# A helical minibinder against the transcription antiterminator LicT

Target, LicT: MTYHLVNAKSDVAQVQETIQITNLINGIIDIIQLQYSMQLDTSSFNYSRFISHLRILLVRFLRNKHRDEAPLDPAMLGFMKIKYSKAYETADRIAIYLQAKMNWTLDTDDKFYLVLHIWRVTSRQEN

Starting binder: DDDEELEDEEEELEDIIEVIEDFIEELEREIRRSPDDDDDADDLKEGLRSLKKNLRRTKDKLEDVRRRRRRRRRDRRVRRRDD

In silico complex, binder last:
């Protein structure tokens, strides 16, 4: 009985984390699909890599872990804002969504990587 | 647990490098298509320089993570030999 209760609590917490991650990913995908007026190809390599990236990002936030790293060159975000504005704006909407849902704040590096992944999954879907 | 964290960090950095390299290829392609005196070509070249700088830093981070993982494997092997 005791083993079952401990395992059940551990299994429930892990299931709840997985459900929460899945719901957040679905919300992110919905934002992208709305912004681009497209359906993403869920069987593509770029989609699979994007989901993998999102899982790592969101798990890090759920577990309150932070990368200890120097910030990247911020000029790159300025460039993306001007030349790849749709991907940049979509990443901003996702950042607002995560702030509203979870009170999480993406740093500039998180946003930069998110912009790149949005660009790749929306512009190179056939890869 | 610490091993799992390093594994996730390595995977994340490898993925980031991959997507940066894909974007570099895109910028290089766009530069080749642009007329020589186009203002957009200059902006693309500046963006490309910044992106390559970020790529180098990300690769340095990945090498550091890989070095830390090698140390942990070595440390575990030394402890097992202590009979």
């Amino acid at each position: 009985m005791t083993y079952h209760l401990v395992n059940a609590k551990s299994d429930v917490a892990q299931v709840q984390e997985t459900i929460q991650i899945t719901n957040l990913i679905n919300g992110i995908i919905d934002i992208i699909q709305l912004q681009y007026s497209m359906q993403l190809d869920t069987s593509s390599f770029n989609y699979s890599r994007f989901i993998s990236h999102l899982r790592i990002l969101l798990v890090r936030f759920l577990r309150n872990k932070h990368r200890d790293e120097a910030p990247l060159d911020p000029a790159m975000l300025g460039f993306m804002k001007i030349k790849y504005s749709k991907a940049y704006e979509t990443a901003d909407r996702i950042a607002i969504y995560l702030q509203a849902k979870m009170n999480w704040t993406l740093d500039t590096d998180d946003k930069f990587y998110l912009v790149l992944h949005i660009w790749r999954v929306t512009s190179r879907q056939e890869n | 647990d610490d091993d799992e964290e390093l594994e996730d960090e390595e995977e994340e950095l490898e993925d980031i490098i991959e997507v940066i390299e894909d974007f570099i290829e895109e910028l290089e392609r766009e530069i080749r298509r642009s007329p020589d005196d186009d203002d957009d070509a200059d902006d693309l070249k500046e963006g490309l320089r910044s992106l390559k700088k970020n790529l180098r830093r990300t690769k340095d981070k990945l090498e550091d993570v890989r070095r830390r993982r090698r140390r942990r494997r070595r440390d575990r092997r030394v402890r097992r030999r202590d009979d």

Every structure and binding outcome described here is a computational prediction, not a measurement.

## The middle of the first helix

The first candidate substitutes Val19Tyr in the binder, where valine rests against the target's Leu116, His117 and Arg120. With this substitution, the binder is predicted to hold the target far less firmly. Tyrosine reaches target Arg49 and hydrogen-bonds to His117, but binder Asp15 loses its own bond to that histidine. The ring is probably too bulky here, and the starting design remains the running best.

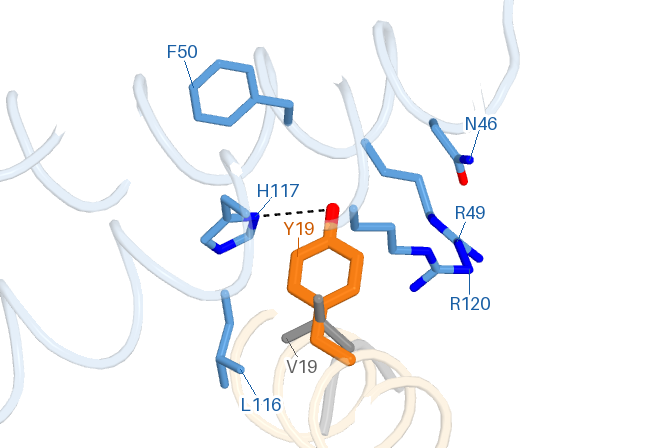
Val19Tyr beside target Arg49, Leu116, His117 and Arg120, with the old side chain gray, the new one orange and target residues blue. Dashes in these pictures mark polar contacts in a single prediction; some don't hold up in repeat predictions, and the text doesn't count them.

Next come Glu18Arg, Glu30Lys, Asp40Gln and Arg57Tyr. The original residues engage, respectively, the target's Phe45 and Arg49, Tyr84, Lys83, and the backbone of Ala70 and Pro71. The set greatly weakens predicted binding, and no reliable complex emerges. Removing acids that face a largely basic surface may contribute, but no single substitution can be blamed.

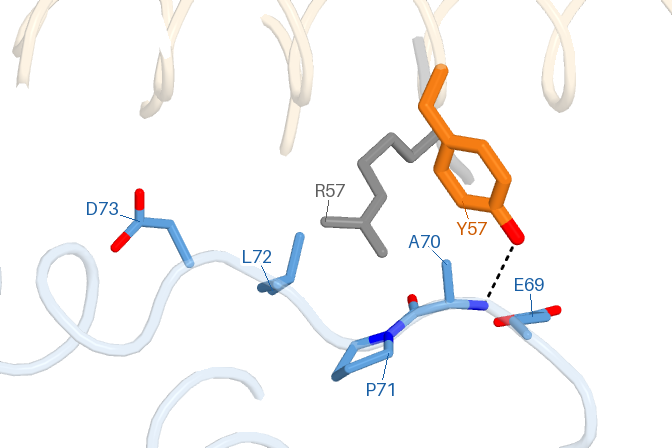
Arg57Tyr beside the target segment from Glu69 to Asp73.

Asp22Thr replaces an aspartate that lies against target Trp119 and forms salt bridges with Arg120 and Arg124. This candidate underperforms the running best in predicted binding. Threonine retains only the Trp119 contact, suggesting that the negative charge between the arginines matters.

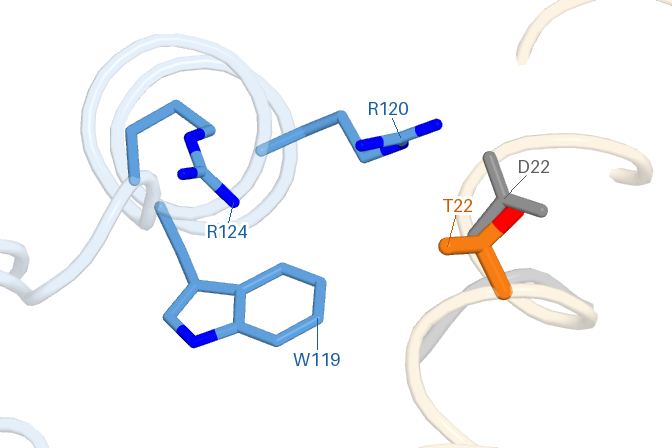
Asp22Thr with target Trp119, Arg120 and Arg124.

## The hydrophobic patch and its borders

Glu11Ile, Glu18Gln, Phe23Leu and Leu27Trp arrive together. The glutamates meet target Ile56 and Phe45/Arg49, respectively; Phe23 nestles among target Met76, Phe79, Met80, Tyr84, Leu116 and Trp119; and Leu27 touches Phe79 and Tyr84. With these substitutions, the modelled binder holds the target less firmly. Binder positions 11 and 18 disengage, and leucine covers less of the patch. Trp27 reaches target Met76, Phe79 and Lys83, apparently without making up for the losses.

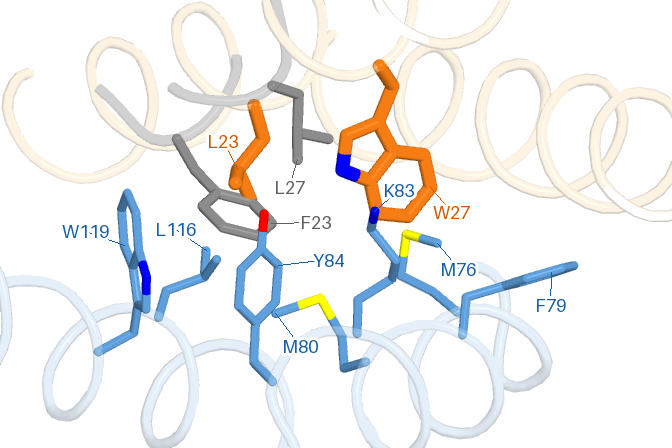
Phe23Leu and Leu27Trp among target Met76, Phe79, Met80, Tyr84 and Trp119.

Ile20Met alters a residue that only grazes target Leu116. It leaves predicted binding essentially unchanged and is not retained. Methionine settles against target Tyr113 and Leu116, but binder Ser50 and Lys61 lose contacts, perhaps cancelling any gain.

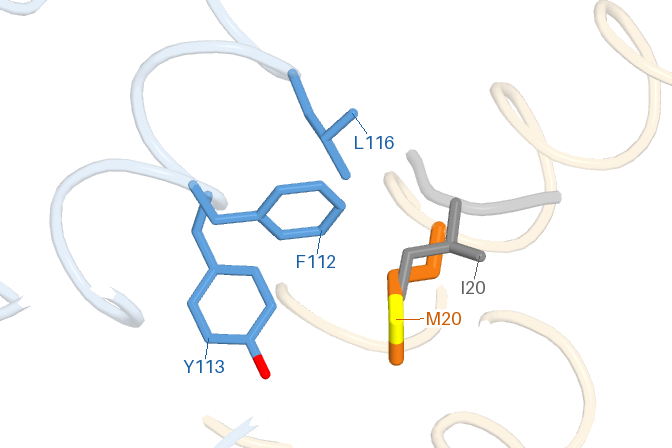
Ile20Met near target Phe112, Tyr113 and Leu116.

Phe23Ala removes the ring from the target's patch around Phe79, Met80 and Trp119. The candidate falls far below the running best in predicted binding, with no dependable binding arrangement. In this version of the binder, the ring seems to supply nonpolar contact that little else can replace.

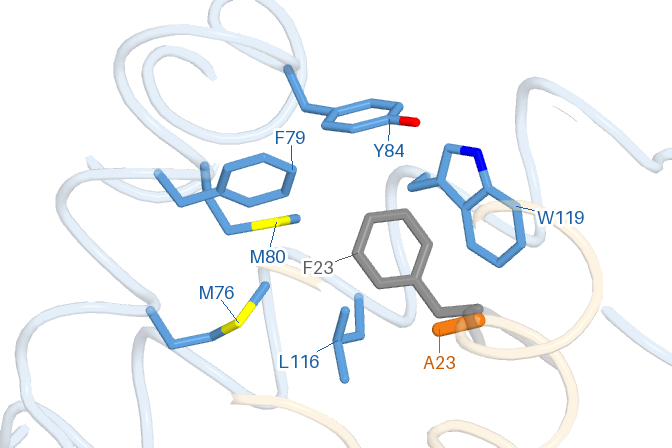
Phe23Ala, laid onto the earlier design's pose, with target Met76, Phe79, Met80, Tyr84, Leu116 and Trp119.

The next candidate combines Glu5Val, Ile16Leu, Glu18Arg and Leu27Lys. Beforehand, these positions respectively skim target Lys65, touch Tyr113, pair with Arg49, and lean on Phe79 and Tyr84. With this set, the binder is expected to grip less firmly. It shifts on the target, and Leu16 adds contacts with target Leu72 and Phe112. However, Lys27 leaves the patch and Arg18 sits near target Arg120, where repulsion is plausible.

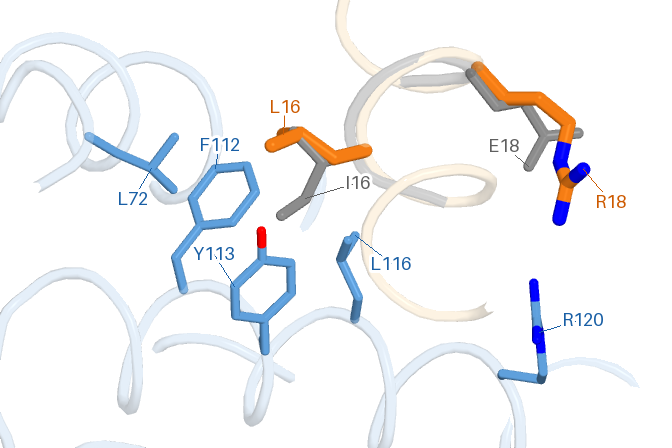
Ile16Leu and Glu18Arg, with the old binder laid onto the new pose, near target Leu72, Phe112, Tyr113 and Arg120.

## The second helix and the surface around Tyr113

Asp40Asn neutralizes a residue that forms a salt bridge with target Lys83. Computed binding is about the same, and the aspartate stays. Asparagine hydrogen-bonds to the same lysine, so a neutral polar partner appears sufficient.

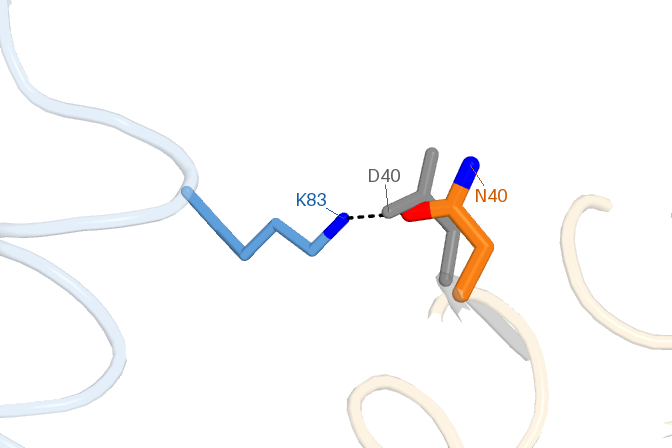
Asp40Asn facing target Lys83.

Asn54His changes a residue resting on target Leu72. This candidate outperforms the running best in predicted binding and takes its place. Histidine keeps the Leu72 contact and adds a hydrogen bond to target Tyr113, while binder Lys61 gains a salt bridge with target Asp68. A ring that offers both a flat face and hydrogen bonding probably suits this site, even though some contacts elsewhere lapse.

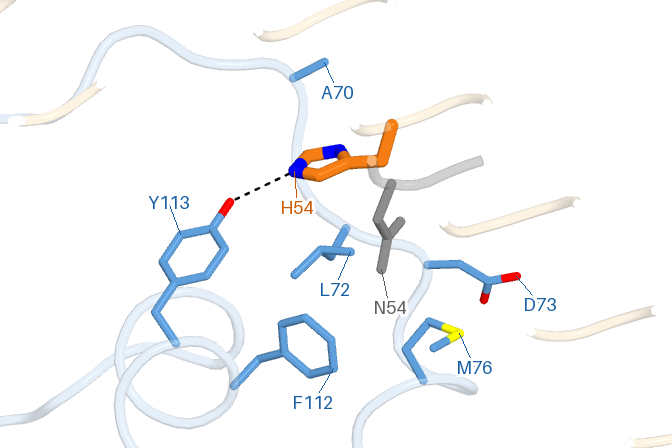
Asn54His among target Leu72, Asp73, Phe112 and Tyr113.

On that background, Ile20Leu changes a residue in faint contact with target Tyr113 and Leu116. With leucine, the binder is predicted to hold about as firmly, and isoleucine stays. Leucine lies more closely against Tyr113, but the position seems indifferent among similar nonpolar side chains.

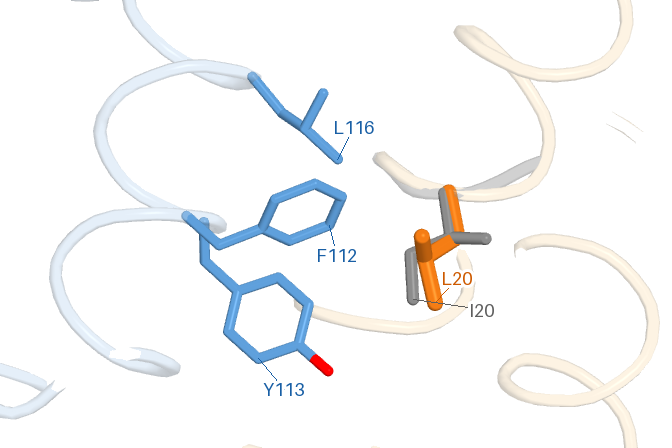
Ile20Leu near target Phe112, Tyr113 and Leu116.

Glu5His, Ile16Leu, Glu30Trp and Ser50Asn follow. In the running best, these positions respectively pair with target Lys65, touch Tyr113, hydrogen-bond to Tyr84, and brush Asp73 and Met76. The combination greatly weakens predicted binding. His5 and Asn50 hydrogen-bond to target Lys65 and Asp73, Leu16 keeps its partner, and Trp30 trades the Tyr84 bond for contact with Lys83. Binder Asp22 and Leu51 lose contact with target Trp119 and Phe112, but these changes do not clearly explain so large a drop.

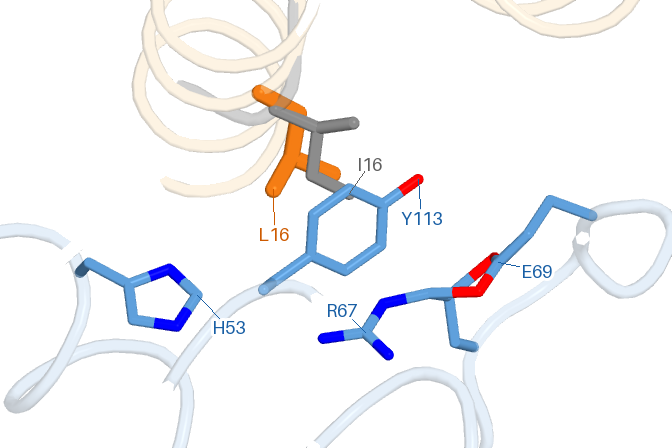
Ile16Leu with target His53, Arg67, Glu69 and Tyr113.

## The basic residues and Phe79

Glu12Asp, Ile20Met, Leu27Phe and Gly47Ala form the next candidate. Glu12 touches target Ile56 and bridges to Arg60 and Arg67; Leu27 meets target Phe79; and Ile20 and Gly47 only skim the target. The candidate roughly matches the running best in modelled binding and is set aside. The shorter Asp12 loses target Arg60 and Met20 stays marginal, while Phe27 adds target Tyr84 and Ala47 reaches Phe79. Gains and losses may balance.

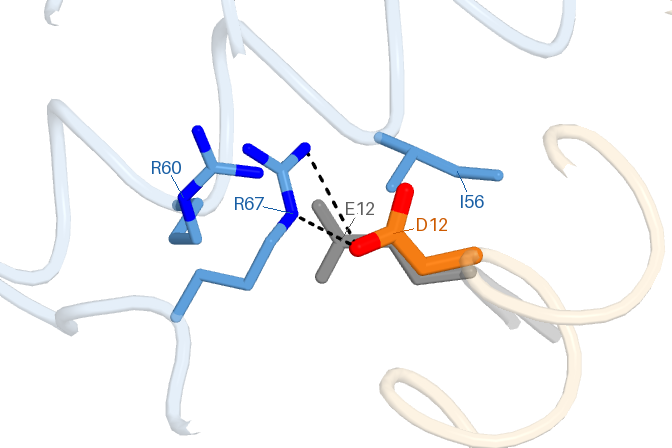
Glu12Asp with target Ile56, Arg60 and Arg67.

Another set comprises Glu9Asn, Glu18Asp, Asp43Phe and Lys61Ser. Glu9 and Asp43 have no lasting target partner, Glu18 pairs with target Arg49 and Arg120, and Lys61 with target Asp68. With these substitutions, the binder is predicted to hold the target more firmly, and all are carried into the new running best.

Asp18 preserves its salt bridges, and binder Asp22 gains one with target Arg49. Phe43 lies against target Phe79 and Ile82, whereas Asn9 and Ser61 make no consistent contact. Wider nonpolar coverage is an attractive explanation, but none of these substitutions is tested alone.

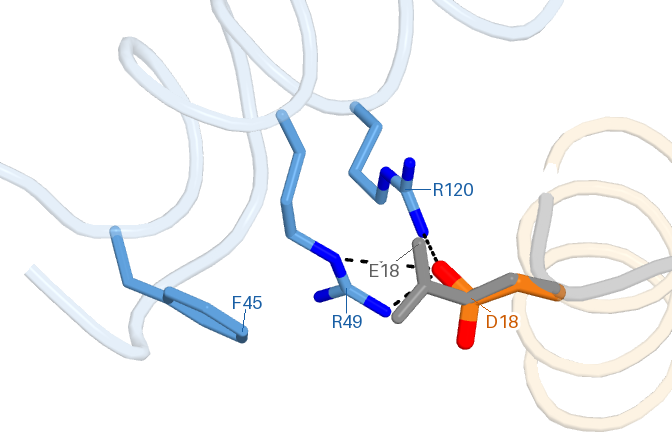
Glu18Asp with target Phe45, Arg49 and Arg120.

Leu44Arg replaces a leucine touching target Phe79 and Lys83. It leaves predicted binding about level and is not adopted. Arginine keeps the Phe79 contact but brings positive charge near Lys83, which binder Phe43 now touches. The long side chain may stand in for leucine, with little apparent cost from its charge.

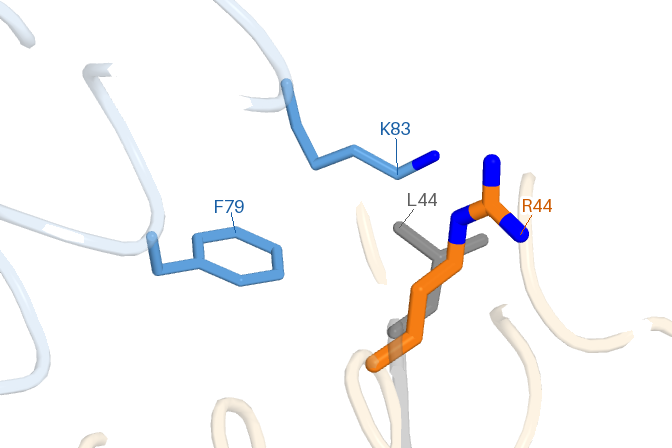
Leu44Arg beside target Phe79 and Lys83.

## Along the length of the first helix

Glu11Tyr, Val19His, Asp22Tyr and Leu51Ile are tried together. Glu11 touches target Ile56, Val19 occupies its site by His117, Asp22 bridges to Arg49, Arg120 and Arg124, and Leu51 meets Met76 and Phe112. The candidate underperforms the running best in computed binding. Tyr11 adds target Ser52, and His19 hydrogen-bonds to Arg49, His117 and Arg120. Yet Tyr22 forfeits the salt bridges and Ile51 exchanges target Phe112 for Phe79. The lost charge is a likely contributor, consistent with Asp22Thr.

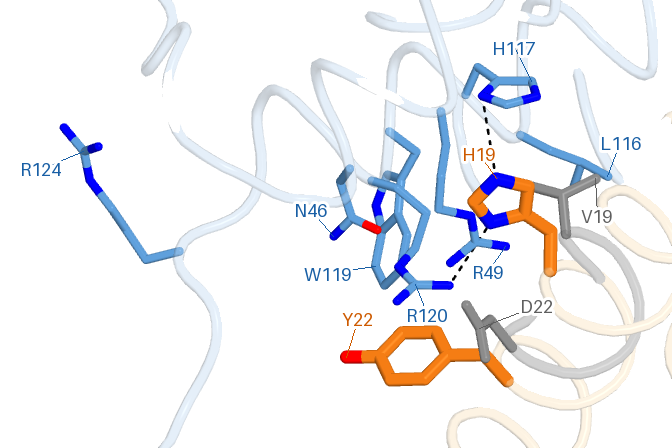
Val19His and Asp22Tyr with target Arg49, His117, Trp119, Arg120 and Arg124.

Phe23Ala returns, accompanied by Glu11Arg, Ile20Leu and Arg81Gly. Phe23 covers the target's hydrophobic patch, Glu11 and Ile20 touch target Ile56 and Tyr113, and Arg81 has no stable partner. With this set, the binder is predicted to hold about as firmly, and the running best stands. Ala23 touches only target Trp119, Leu20 turns to Phe112, Arg11 grazes Ile56, and Gly81 remains unengaged.

The contrast with Phe23Ala alone is striking. Binder Phe43 and His54, acquired since then, may make the ring dispensable, although the accompanying substitutions could also compensate.

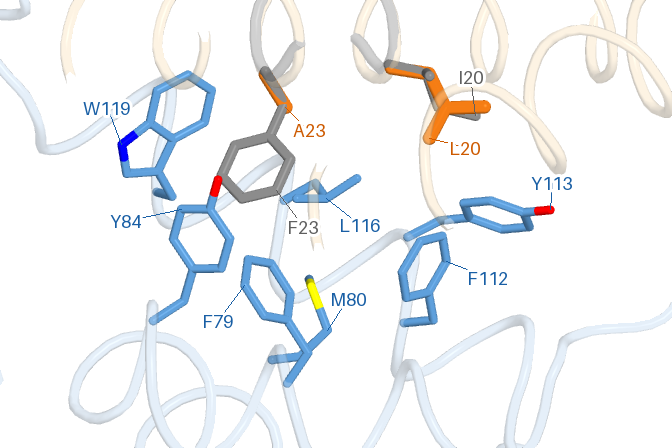
Phe23Ala and Ile20Leu among target Phe79, Met80, Tyr84, Phe112, Tyr113 and Trp119.

Glu11Asp, Val19Gly, Glu26Asp and Leu51Ile each trim or reshape a side chain. The originals respectively meet target Ile56, the site by His117, Trp119, and Met76 with Phe112. Together they greatly weaken predicted binding. Asp11 disengages, Gly19 scarcely reaches the target, and Ile51 loses target Phe112, although Asp26 adds a hydrogen bond to Tyr84. Glycine probably leaves a gap and may destabilize the helix, but its share is not isolated.

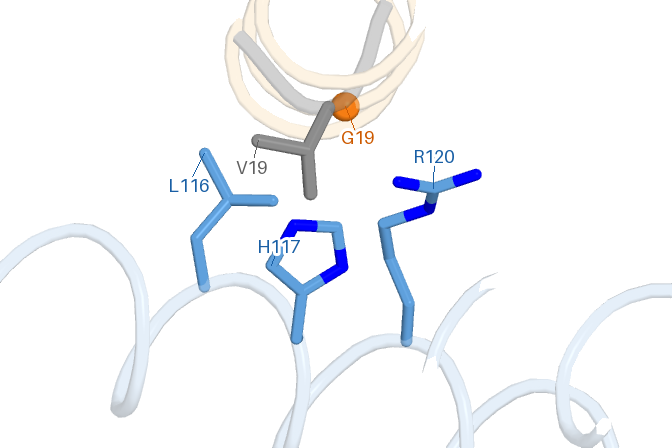
Val19Gly facing target Leu116, His117 and Arg120.

Glu12Lys, Asp18Glu, Ile20Met and Asp22Leu involve the acid paired with target Arg60 and Arg67, the acids beside Arg49 and Arg120, and the isoleucine touching Tyr113. This candidate falls far short of the running best in predicted binding. Glu18 keeps its salt bridges and Met20 moves to target Phe112, but Leu22 cannot pair with the arginines. Lys12 finds target Glu69 while sitting close to Arg60 and Arg67. Poorer charge matching at both sites is the likeliest cause.

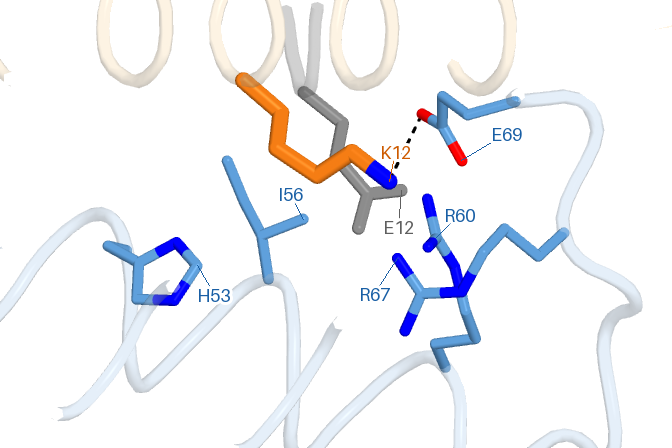
Glu12Lys among target Ile56, Arg60, Arg67 and Glu69.

Ile16Asn puts a polar residue where isoleucine touches target Tyr113. With it, the modelled binder holds about as firmly, and the substitution is not kept. Asparagine stays against Tyr113 and hydrogen-bonds to target Glu69, as binder His54 and Thr58 now also do. These bonds may offset the loss of nonpolar surface.

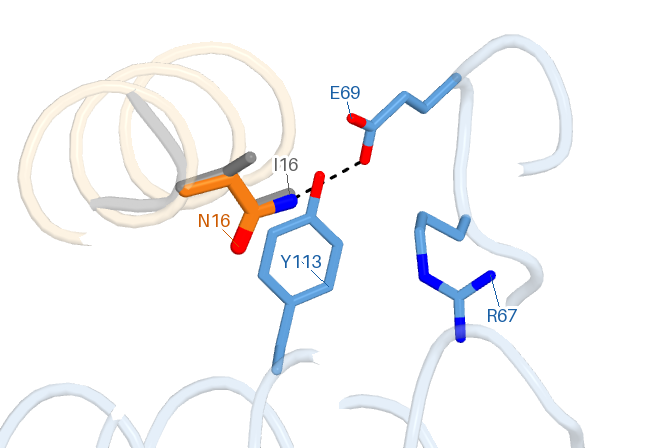
Ile16Asn with target Arg67, Glu69 and Tyr113.

## What LicT asks of a binder

The best design overall carries Glu9Asn, Glu18Asp, Asp43Phe, Asn54His and Lys61Ser. It has a confidently modelled interface and is predicted to bind better than the starting design.

Final binder: DDDEELEDNEEELEDIIDVIEDFIEELEREIRRSPDDDDDADFLKEGLRSLKKHLRRTKDSLEDVRRRRRRRRRDRRVRRRDD

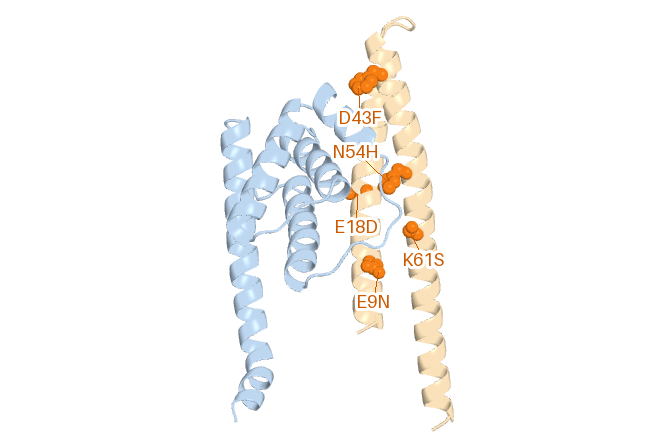
The final complex, with the target pale blue, the binder pale orange and side chains that differ from the start as orange spheres.

The predictions favor acids facing the target's arginines: binder positions 18 and 22 toward Arg49, Arg120 and Arg124, and position 12 toward Arg60 and Arg67. Only Asp22 is tested alone. Binder Asp15, never varied, hydrogen-bonds to target His53 and His117. Next to it on the helix face, position 19 appears to need a compact nonpolar residue such as valine.

They also favor nonpolar coverage of the target's patch around Met76, Phe79 and Trp119, supplied by binder Phe23, Leu27, Phe43 and Leu51, with the need for Phe23 depending on the rest of the design. Histidine at binder position 54, linking target Leu72 and Tyr113, is the only substitution to improve predicted binding on its own. Binder positions 16, 20, 40 and 44 tolerate the single substitutions tried.

The predictions argue against neutralizing binder position 22 or placing tyrosine at 19. Less directly, they disfavor glycine at 19, isoleucine at 51 and positive charges at 12 or 18. New contacts are no guarantee of better predicted binding when they come at the expense of existing ones.